The target is an RsbT co-antagonist protein RsbRD N-terminal domain-containing protein from Methylocystis, possibly just one domain of it: MARLLADAEHSIAAHWERCLDTGVAGATKEATDRVDARIHAYFEALKALPAAPEDEAIIAAISALYDDLMRIDAETGGGFLEEAERDLLDPLIVNAAEAAGLDTHKFRRRQPTGRPLDFSATRGR

The starting binder is an antibody Fv with a heavy and a light chain: VH: QVQLVQSGAEVKKPGSSVKVSCKASGGTFIDDFISWVRQAPGQGLEYLGWIYPNRDVTKYNEKFKGRVTITADKSTSTAYMELSSLRSEDTAVYYCARDGDRPTYAPLNLEYWGQGTMVTVSS VL: DVVMTQSPLSLPVTLGQPASISCRSSQSLLYGGVNNLLYWFQQRPGQSPRRLIYKVSNRDSGVPDRFSGSGSGTDFTLKISRVEAEDVGVYYCMQSLHNPPTFGQGTKLEIK

Modelled complex:
Amino acid sequence: MARLLADAEHSIAAHWERCLDTGVAGATKEATDRVDARIHAYFEALKALPAAPEDEAIIAAISALYDDLMRIDAETGGGFLEEAERDLLDPLIVNAAEAAGLDTHKFRRRQPTGRPLDFSATRGR
Amino acid sequence: QVQLVQSGAEVKKPGSSVKVSCKASGGTFIDDFISWVRQAPGQGLEYLGWIYPNRDVTKYNEKFKGRVTITADKSTSTAYMELSSLRSEDTAVYYCARDGDRPTYAPLNLEYWGQGTMVTVSS
Amino acid sequence: DVVMTQSPLSLPVTLGQPASISCRSSQSLLYGGVNNLLYWFQQRPGQSPRRLIYKVSNRDSGVPDRFSGSGSGTDFTLKISRVEAEDVGVYYCMQSLHNPPTFGQGTKLEIK
Repeated sequence: MARLLADAEHSIAAHWERCLDTGVAGATKEATDRVDARIHAYFEALKALPAAPEDEAIIAAISALYDDLMRIDAETGGGFLEEAERDLLDPLIVNAAEAAGLDTHKFRRRQPTGRPLDFSATRGR
Repeated sequence: QVQLVQSGAEVKKPGSSVKVSCKASGGTFIDDFISWVRQAPGQGLEYLGWIYPNRDVTKYNEKFKGRVTITADKSTSTAYMELSSLRSEDTAVYYCARDGDRPTYAPLNLEYWGQGTMVTVSS
Repeated sequence: DVVMTQSPLSLPVTLGQPASISCRSSQSLLYGGVNNLLYWFQQRPGQSPRRLIYKVSNRDSGVPDRFSGSGSGTDFTLKISRVEAEDVGVYYCMQSLHNPPTFGQGTKLEIK
């Protein structure tokens, strides 16, 4: 978990540096710092789970992170967290969830939008 | 406890403008999305637009482009919606709605609603 | 704009019987593989709308547990397990993932 967080923070920081250097709309130091803080909080939430946690607890942590990412994007006018940024973030979020014990094979499906996983399809049983 | 109190009913002539206020109390005004929604008599709900007062960011339903203006006064915790070039079909109850307090809510979730402001457009 | 289609538009129900309202969106409401940004509102006669359920299935405080929501992607359902007289009103689904947020046409629930 700690190694995954460090690798994620490094990869994300490099991406933010490129966005800030090129002047991508909505990519401010404040916005990128907020995203980084929420990703760090997500990793901390996963580390705080008991051994062999329930899938629902891990999925709840994923949901909370995406709520915050959506809010940050809306606050900047709806253009900051585009597909390229999510293509970087989504695998990192899933890798941390797997390290916390989530078996993502349960959630594999093909989607018209190109997203292969749907965590919402297995809740409610 | 969050409360949204709107200005009183208005009767307007076609071609004029109306400005409806929405005063927020309780919670943190500056960090909340405030939406405007209307409802014509006997009809459904129609979204007009929103403001995020913290950054003064607005977004509008394109159907109302050029006619609707949404603003906020942070010092009074008050949002405003102004609709110009009024027509008879703009007769509706106008609502403000505010997002719920944190922490894990996606934006534009419309948890709290004002009491509504009836705007009647007639000659 | 994303079109939200409710069915039925008029729903007469006998007291104590279940009710079910369908909401279908023209685009997926799923974000990040977990969040479907679909909300249900109740508007009692003469009142402002009241949010009942956020993100498909989460009941707001003070909403009775006879209300439940389900669905994912484009197909969503609001259920009332046993209709009571206070449930009379119009029910709306709303999506907030795609700009602008859009509402369904409304379903008028009445006691027959």

The site is mostly helical, with loops at its edges. The heavy chain covers target Arg71, Ala74 and Glu75, while the light chain meets the stretch from Ile62 to Met70 and the loop around Phe119. Binder residues are marked heavy or light, and all others belong to the target. Numbering runs sequentially along each chain and follows no antibody scheme.

All structures and outcomes here are computed rather than measured, so real binding may differ. Each round modifies the incumbent, the best design so far.

## Round 1

Problem: What do heavy Arg55Leu and heavy Pro107Leu do?

Solution: Predicted affinity falls sharply, and no reliable pose emerges. Heavy Arg55 in CDR-H2 normally forms a salt bridge with Glu30, while heavy Pro107 in CDR-H3 rests against Met70, Arg71 and Ala74. Losing either the charge or proline's rigidity could matter.

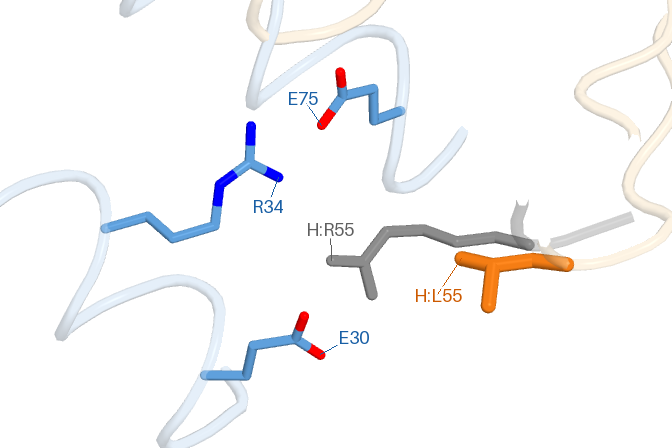
Heavy Arg55Leu overlaid on the earlier pose, with the old side chain gray, the new one orange, and target Glu30, Arg34 and Glu75 blue. The close-ups each come from a single predicted structure, whose polar contacts are dashed; the text counts only contacts that most of the models share.

## Round 2

Problem: How do heavy Lys59Val and light Val34Leu fare?

Solution: They badly underperform in silico, leaving the binder's placement uncertain. Valine cannot reproduce heavy Lys59's hydrogen bond to the Gly77 backbone, and leucine may crowd the spot where light Val34 meets Ile62, Ser63 and Phe119.

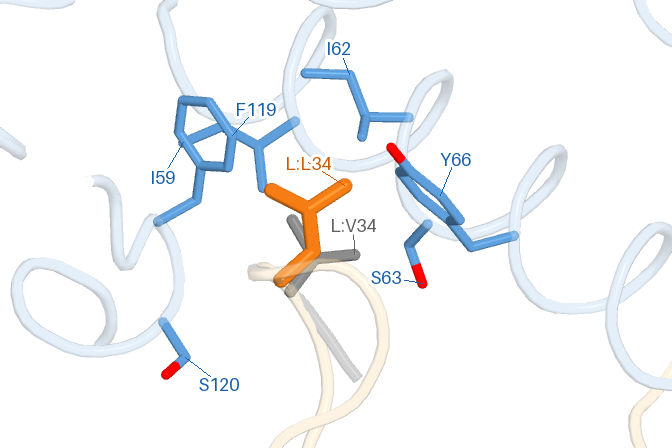
Light Val34Leu overlaid on the earlier pose, near Ile62, Ser63 and Phe119.

## Round 3

Problem: What about heavy Tyr105Phe with light Leu37Phe?

Solution: The calculation strongly disfavors the pair and finds no convincing pose. Heavy Tyr105 bonds to Arg71 through its backbone, which phenylalanine could also do. Light Leu37 lies against Met70, where a rigid ring may fit poorly.

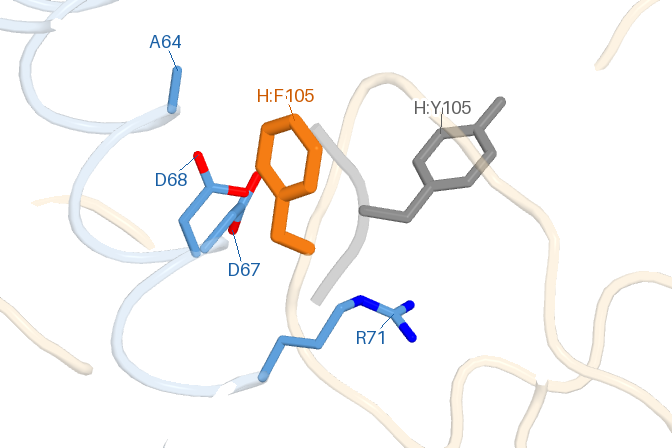
Heavy Tyr105Phe overlaid on the earlier pose, near Asp68 and Arg71.

## Round 4

Problem: What follows from heavy Arg55Thr and heavy Pro107Asp?

Solution: This is a far poorer predicted binder, without a dependable structure. Threonine cannot form the Glu30 salt bridge, and aspartate would bring a charge to the nonpolar Met70 and Ala74.

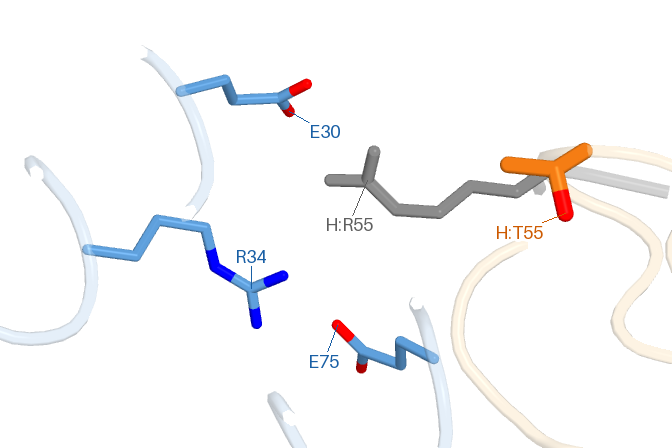
Heavy Arg55Thr overlaid on the earlier pose, near Glu30 and Arg34.

## Round 5

Problem: How does CDR-H2 respond to heavy Trp50Phe and heavy Tyr52Phe?

Solution: Predicted affinity rises, and this variant becomes the incumbent. Heavy Phe52 loses tyrosine's hydrogen bond to Glu75 but keeps the packing, while either ring at heavy 50 only grazes Ala74. Elsewhere, heavy Arg102 gains a salt bridge with Asp68, though it also nears the like-charged Arg38. The local contacts do not explain the gain.

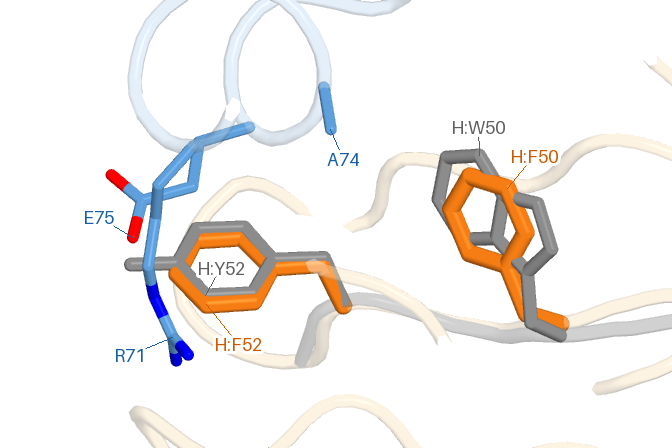
Heavy Trp50Phe and Tyr52Phe beside Arg71, Ala74 and Glu75.

## Round 6

Problem: What happens with heavy Phe50Arg and light Leu37His?

Solution: The variant falls far behind in silico and cannot be placed reliably. Hydrophobic side chains near Ala74 and Met70 become charged or polar, and so are probably costlier to bury.

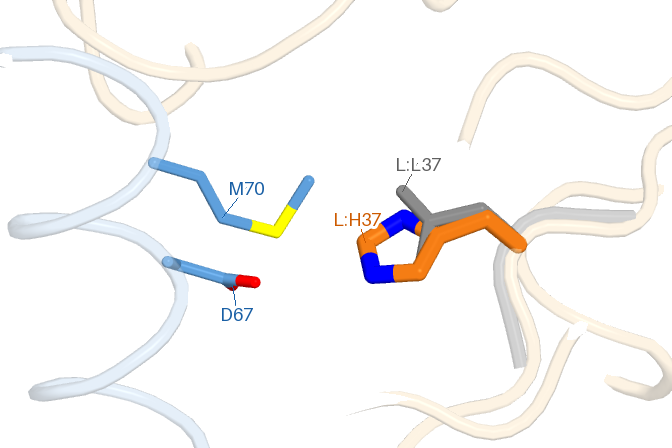
Light Leu37His overlaid on the earlier pose, near Asp67 and Met70.

## Round 7

Problem: How do heavy Lys59Ser and light Leu97Thr compare with the incumbent?

Solution: Predicted affinity drops steeply. The short serine loses the bond to Gly77, while light 97 in CDR-L3 still only brushes Met70. The heavy Arg102 salt bridge and light Asn35's bond to the Ser63 backbone also disappear.

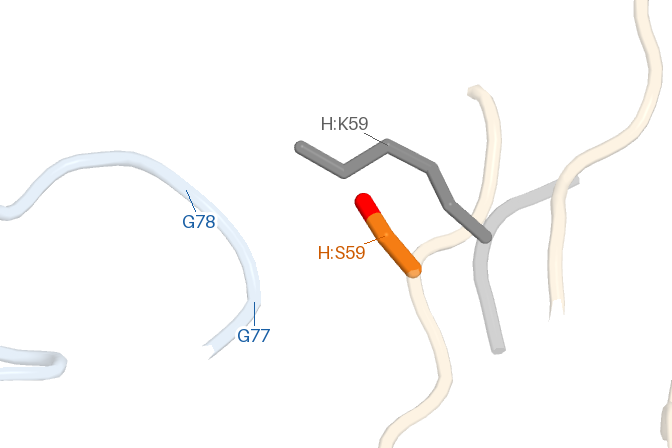
Heavy Lys59Ser beside Gly77 and Gly78.

## Round 8

Problem: What comes of heavy Val57Arg and light Asn35His?

Solution: The pair is heavily disfavored by the calculation, with no trustworthy pose. Light Asn35 hydrogen-bonds to Ser63 and Asp67, an arrangement histidine may not match. Arginine also adds bulk where heavy Val57 skims Ala74 through Gly77.

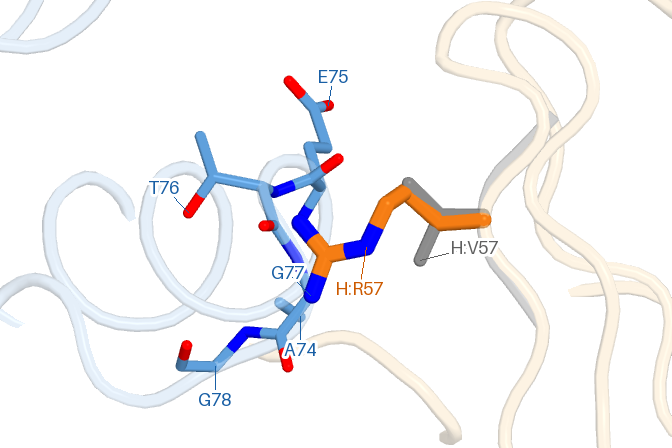
Heavy Val57Arg overlaid on the earlier pose, near Glu75, Thr76 and Gly77.

## Round 9

Problem: What do heavy Tyr105Ser and light Gly33Ile do?

Solution: They make a better predicted binder, and both carry forward. Where heavy Tyr105 leaned on Arg71, serine bonds to Asp68 and, through its backbone, to Arg71. Light Ile33 keeps glycine's backbone bond to Phe119 and adds hydrophobic packing against Ile62, Tyr66 and Phe119.

Heavy Thr104 also gains a bond to Asp67, and light Lys55 one to Ser63, while heavy Arg102 loses its salt bridge. Either substitution could drive the improvement.

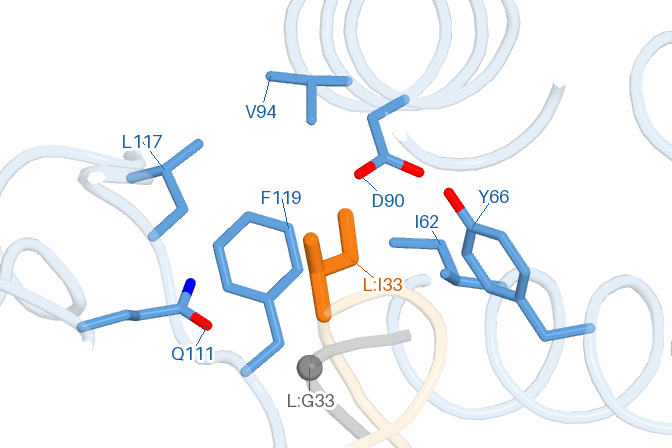
Light Gly33Ile beside Ile62, Tyr66 and Phe119.

## Round 10

Problem: How do heavy Phe33Leu and light Val34Ile fare?

Solution: They underperform in silico. Heavy Phe33 in CDR-H1 spans Arg71, Ala74 and Glu75, whereas leucine reaches only Arg71. Light Ile34 adds contact with Ile59, but light Asn35 loses its bond to the Ser63 backbone. The losses seem to outweigh the extra packing.

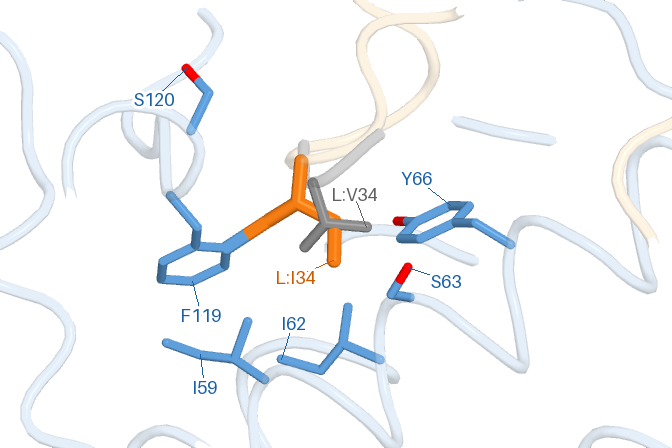
Light Val34Ile beside Ile59, Ile62, Ser63 and Phe119.

## Round 11

Problem: How does CDR-L1 respond to light Tyr31Leu and light Asn35Asp?

Solution: Predicted affinity barely moves, so the incumbent stays. Leucine preserves the packing against Tyr66 and Met70. Aspartate keeps one bond to Ser63 but faces the like-charged Asp67, and heavy Thr104 and Ser105 lose their hydrogen bonds. New contacts from heavy Val57 to Glu75 and Thr76 may compensate.

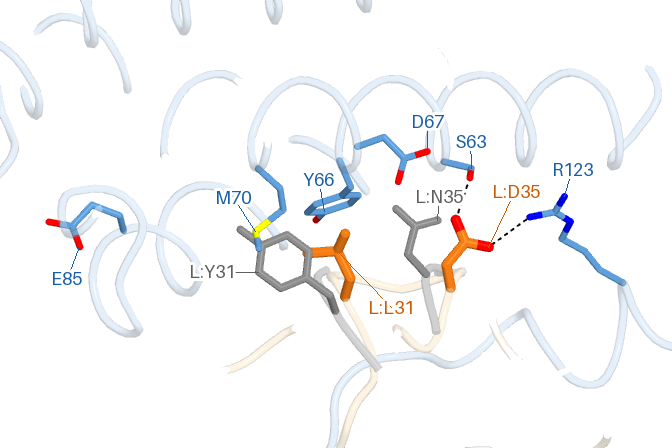
Light Tyr31Leu and Asn35Asp beside Ser63, Tyr66, Asp67 and Met70.

## Round 12

Problem: What about heavy Phe52Tyr with heavy Thr104Ser?

Solution: The calculation finds a near tie, and neither is kept. Tyrosine restores the hydrogen bond to Glu75 without evident benefit, and serine's hydroxyl bonds to Asp67 just as threonine's does.

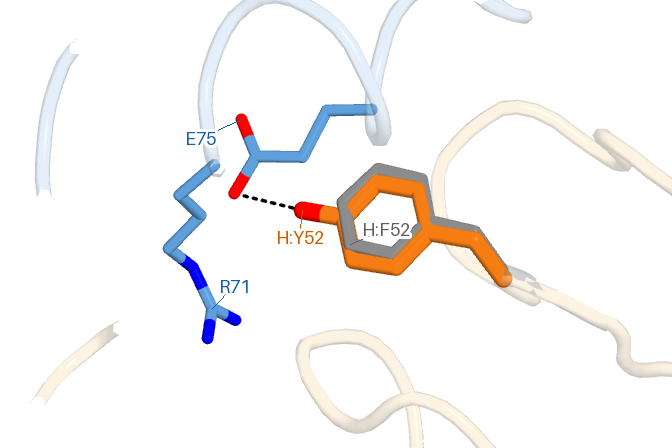
Heavy Phe52Tyr beside Arg71 and Glu75.

## Round 13

Problem: What happens when heavy Thr104Ser accompanies light Ile33Phe?

Solution: The pair outperforms the incumbent in silico and replaces it. Heavy Ser104 retains the Asp67 bond. Light Phe33 gives up Ile62, keeps Tyr66 and Phe119, and reaches Asp90, Val94 and Leu117 with its backbone bond intact. The ring's broader coverage is a plausible cause, though it is not tested alone.

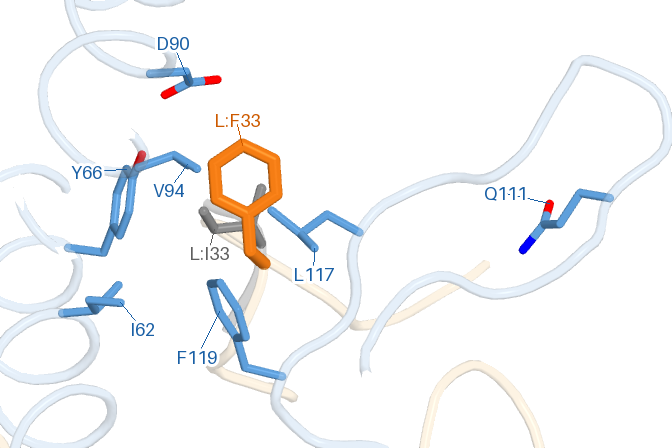
Light Ile33Phe beside Tyr66, Asp90, Val94, Leu117 and Phe119.

## Round 14

Problem: What follows from heavy Phe52Tyr and light Val34Tyr?

Solution: Predicted affinity plunges. Heavy Tyr52 regains its Glu75 bond, but light Tyr34 trades Ser63 and Phe119 for Ile59 and Phe107. The binder shifts and sheds contacts along Asp118 to Ser120, suggesting that tyrosine is too large for valine's place.

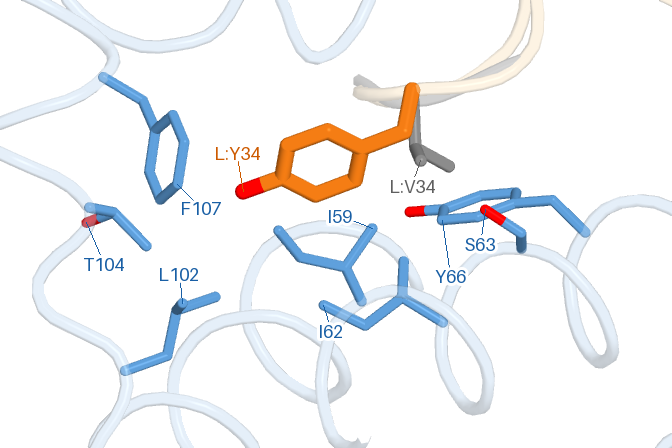
Light Val34Tyr beside Ile59, Ile62 and Phe107.

## Round 15

Problem: How do light Phe33Gln and light Leu37Phe fare?

Solution: The result is a much poorer predicted binder with an unresolved pose. Polar glutamine replaces the ring lying against Tyr66, Val94 and Leu117, and phenylalanine may again crowd Met70.

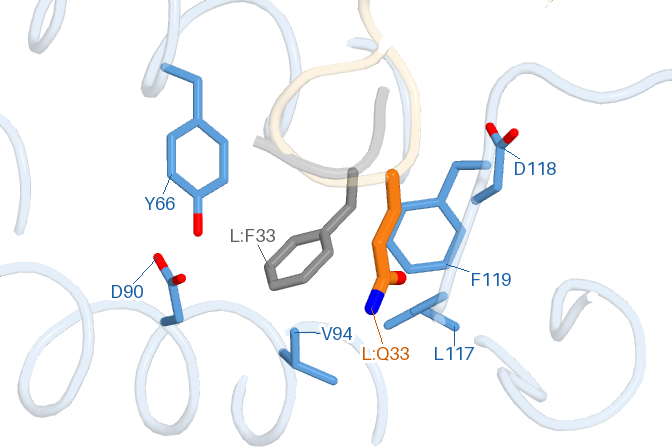
Light Phe33Gln overlaid on the earlier pose, near Tyr66, Val94 and Leu117.

## Round 16

Problem: What comes of heavy Phe52Tyr and light Tyr31Asp?

Solution: The calculation strongly disfavors them. Although the Glu75 bond returns, light Asp31 keeps only Met70 of tyrosine's partners, losing Tyr66 and Arg86. The pose moves, taking light Phe33 away from Tyr66 and Asp90. A small charged group probably cannot replace the ring's packing.

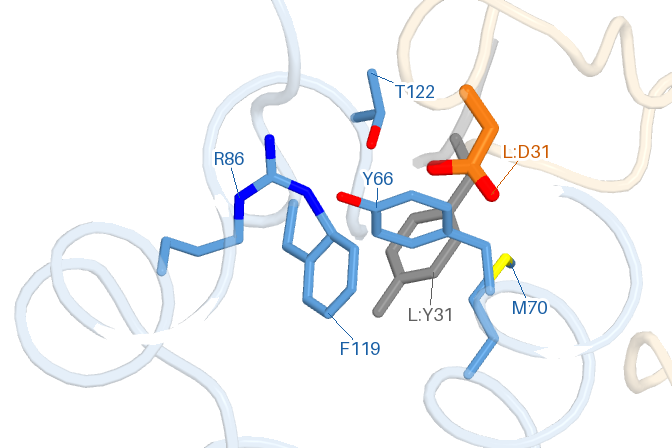
Light Tyr31Asp beside Tyr66, Met70 and Arg86.

## Round 17

Problem: What do heavy Phe33Tyr and heavy Phe52Leu do?

Solution: They underperform in silico by a wide margin. Heavy Leu52 still meets Glu75, but heavy Tyr33 scarcely reaches Arg71, Ala74 and Glu75, perhaps because its hydroxyl displaces the ring. Hydrogen bonds from heavy Asp31, Ser104 and Ser105 are lost too.

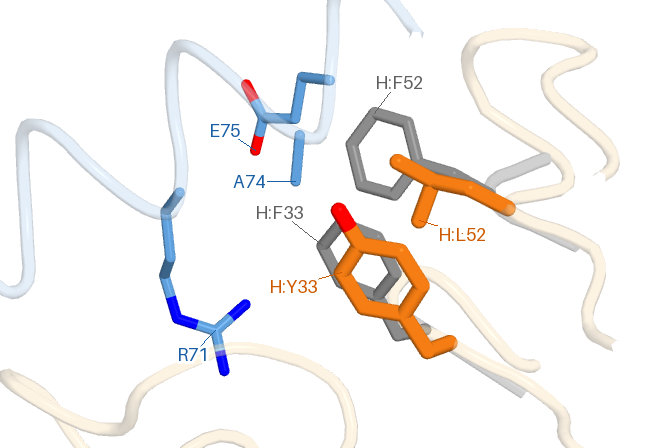
Heavy Phe33Tyr and Phe52Leu beside Arg71, Ala74 and Glu75.

## What the target wants

The best design comes from round 13 and is a far better predicted binder than the start, with a confidently modelled interface. It carries heavy Trp50Phe, Tyr52Phe, Thr104Ser and Tyr105Ser, plus light Gly33Phe.

Its sequence is: VH: QVQLVQSGAEVKKPGSSVKVSCKASGGTFIDDFISWVRQAPGQGLEYLGFIFPNRDVTKYNEKFKGRVTITADKSTSTAYMELSSLRSEDTAVYYCARDGDRPSSAPLNLEYWGQGTMVTVSS VL: DVVMTQSPLSLPVTLGQPASISCRSSQSLLYGFVNNLLYWFQQRPGQSPRRLIYKVSNRDSGVPDRFSGSGSGTDFTLKISRVEAEDVGVYYCMQSLHNPPTFGQGTKLEIK

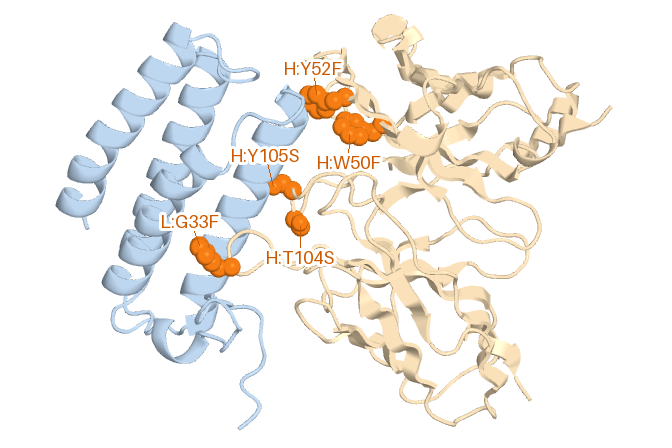
The final complex, with the target pale blue, the binder pale orange and side chains that differ from the start as orange spheres.

Because substitutions come in pairs, preferences at single positions are inferences. On the light chain, the predictions favor a hydrophobic CDR-L1: phenylalanine at light 33 against Tyr66, Val94, Leu117 and Phe119, a compact valine at light 34, and leucine at light 37 against Met70. Light 31 appears to accept tyrosine or leucine. Around them, light Asn35 and Lys55 make polar contacts with Ser63 and Asp67.

On the heavy chain, they favor small hydroxyl side chains at heavy 104 and 105 for Asp67 and Asp68, proline at heavy 107, phenylalanine at heavy 33 and an aromatic ring at heavy 52, whose hydrogen bond to Glu75 seems dispensable. Heavy Arg55 and Lys59 are best retained.

The predictions argue against extra bulk at light 34 or 37, and against charged or polar replacements for the residues packed around Tyr66, Met70 and Ala74.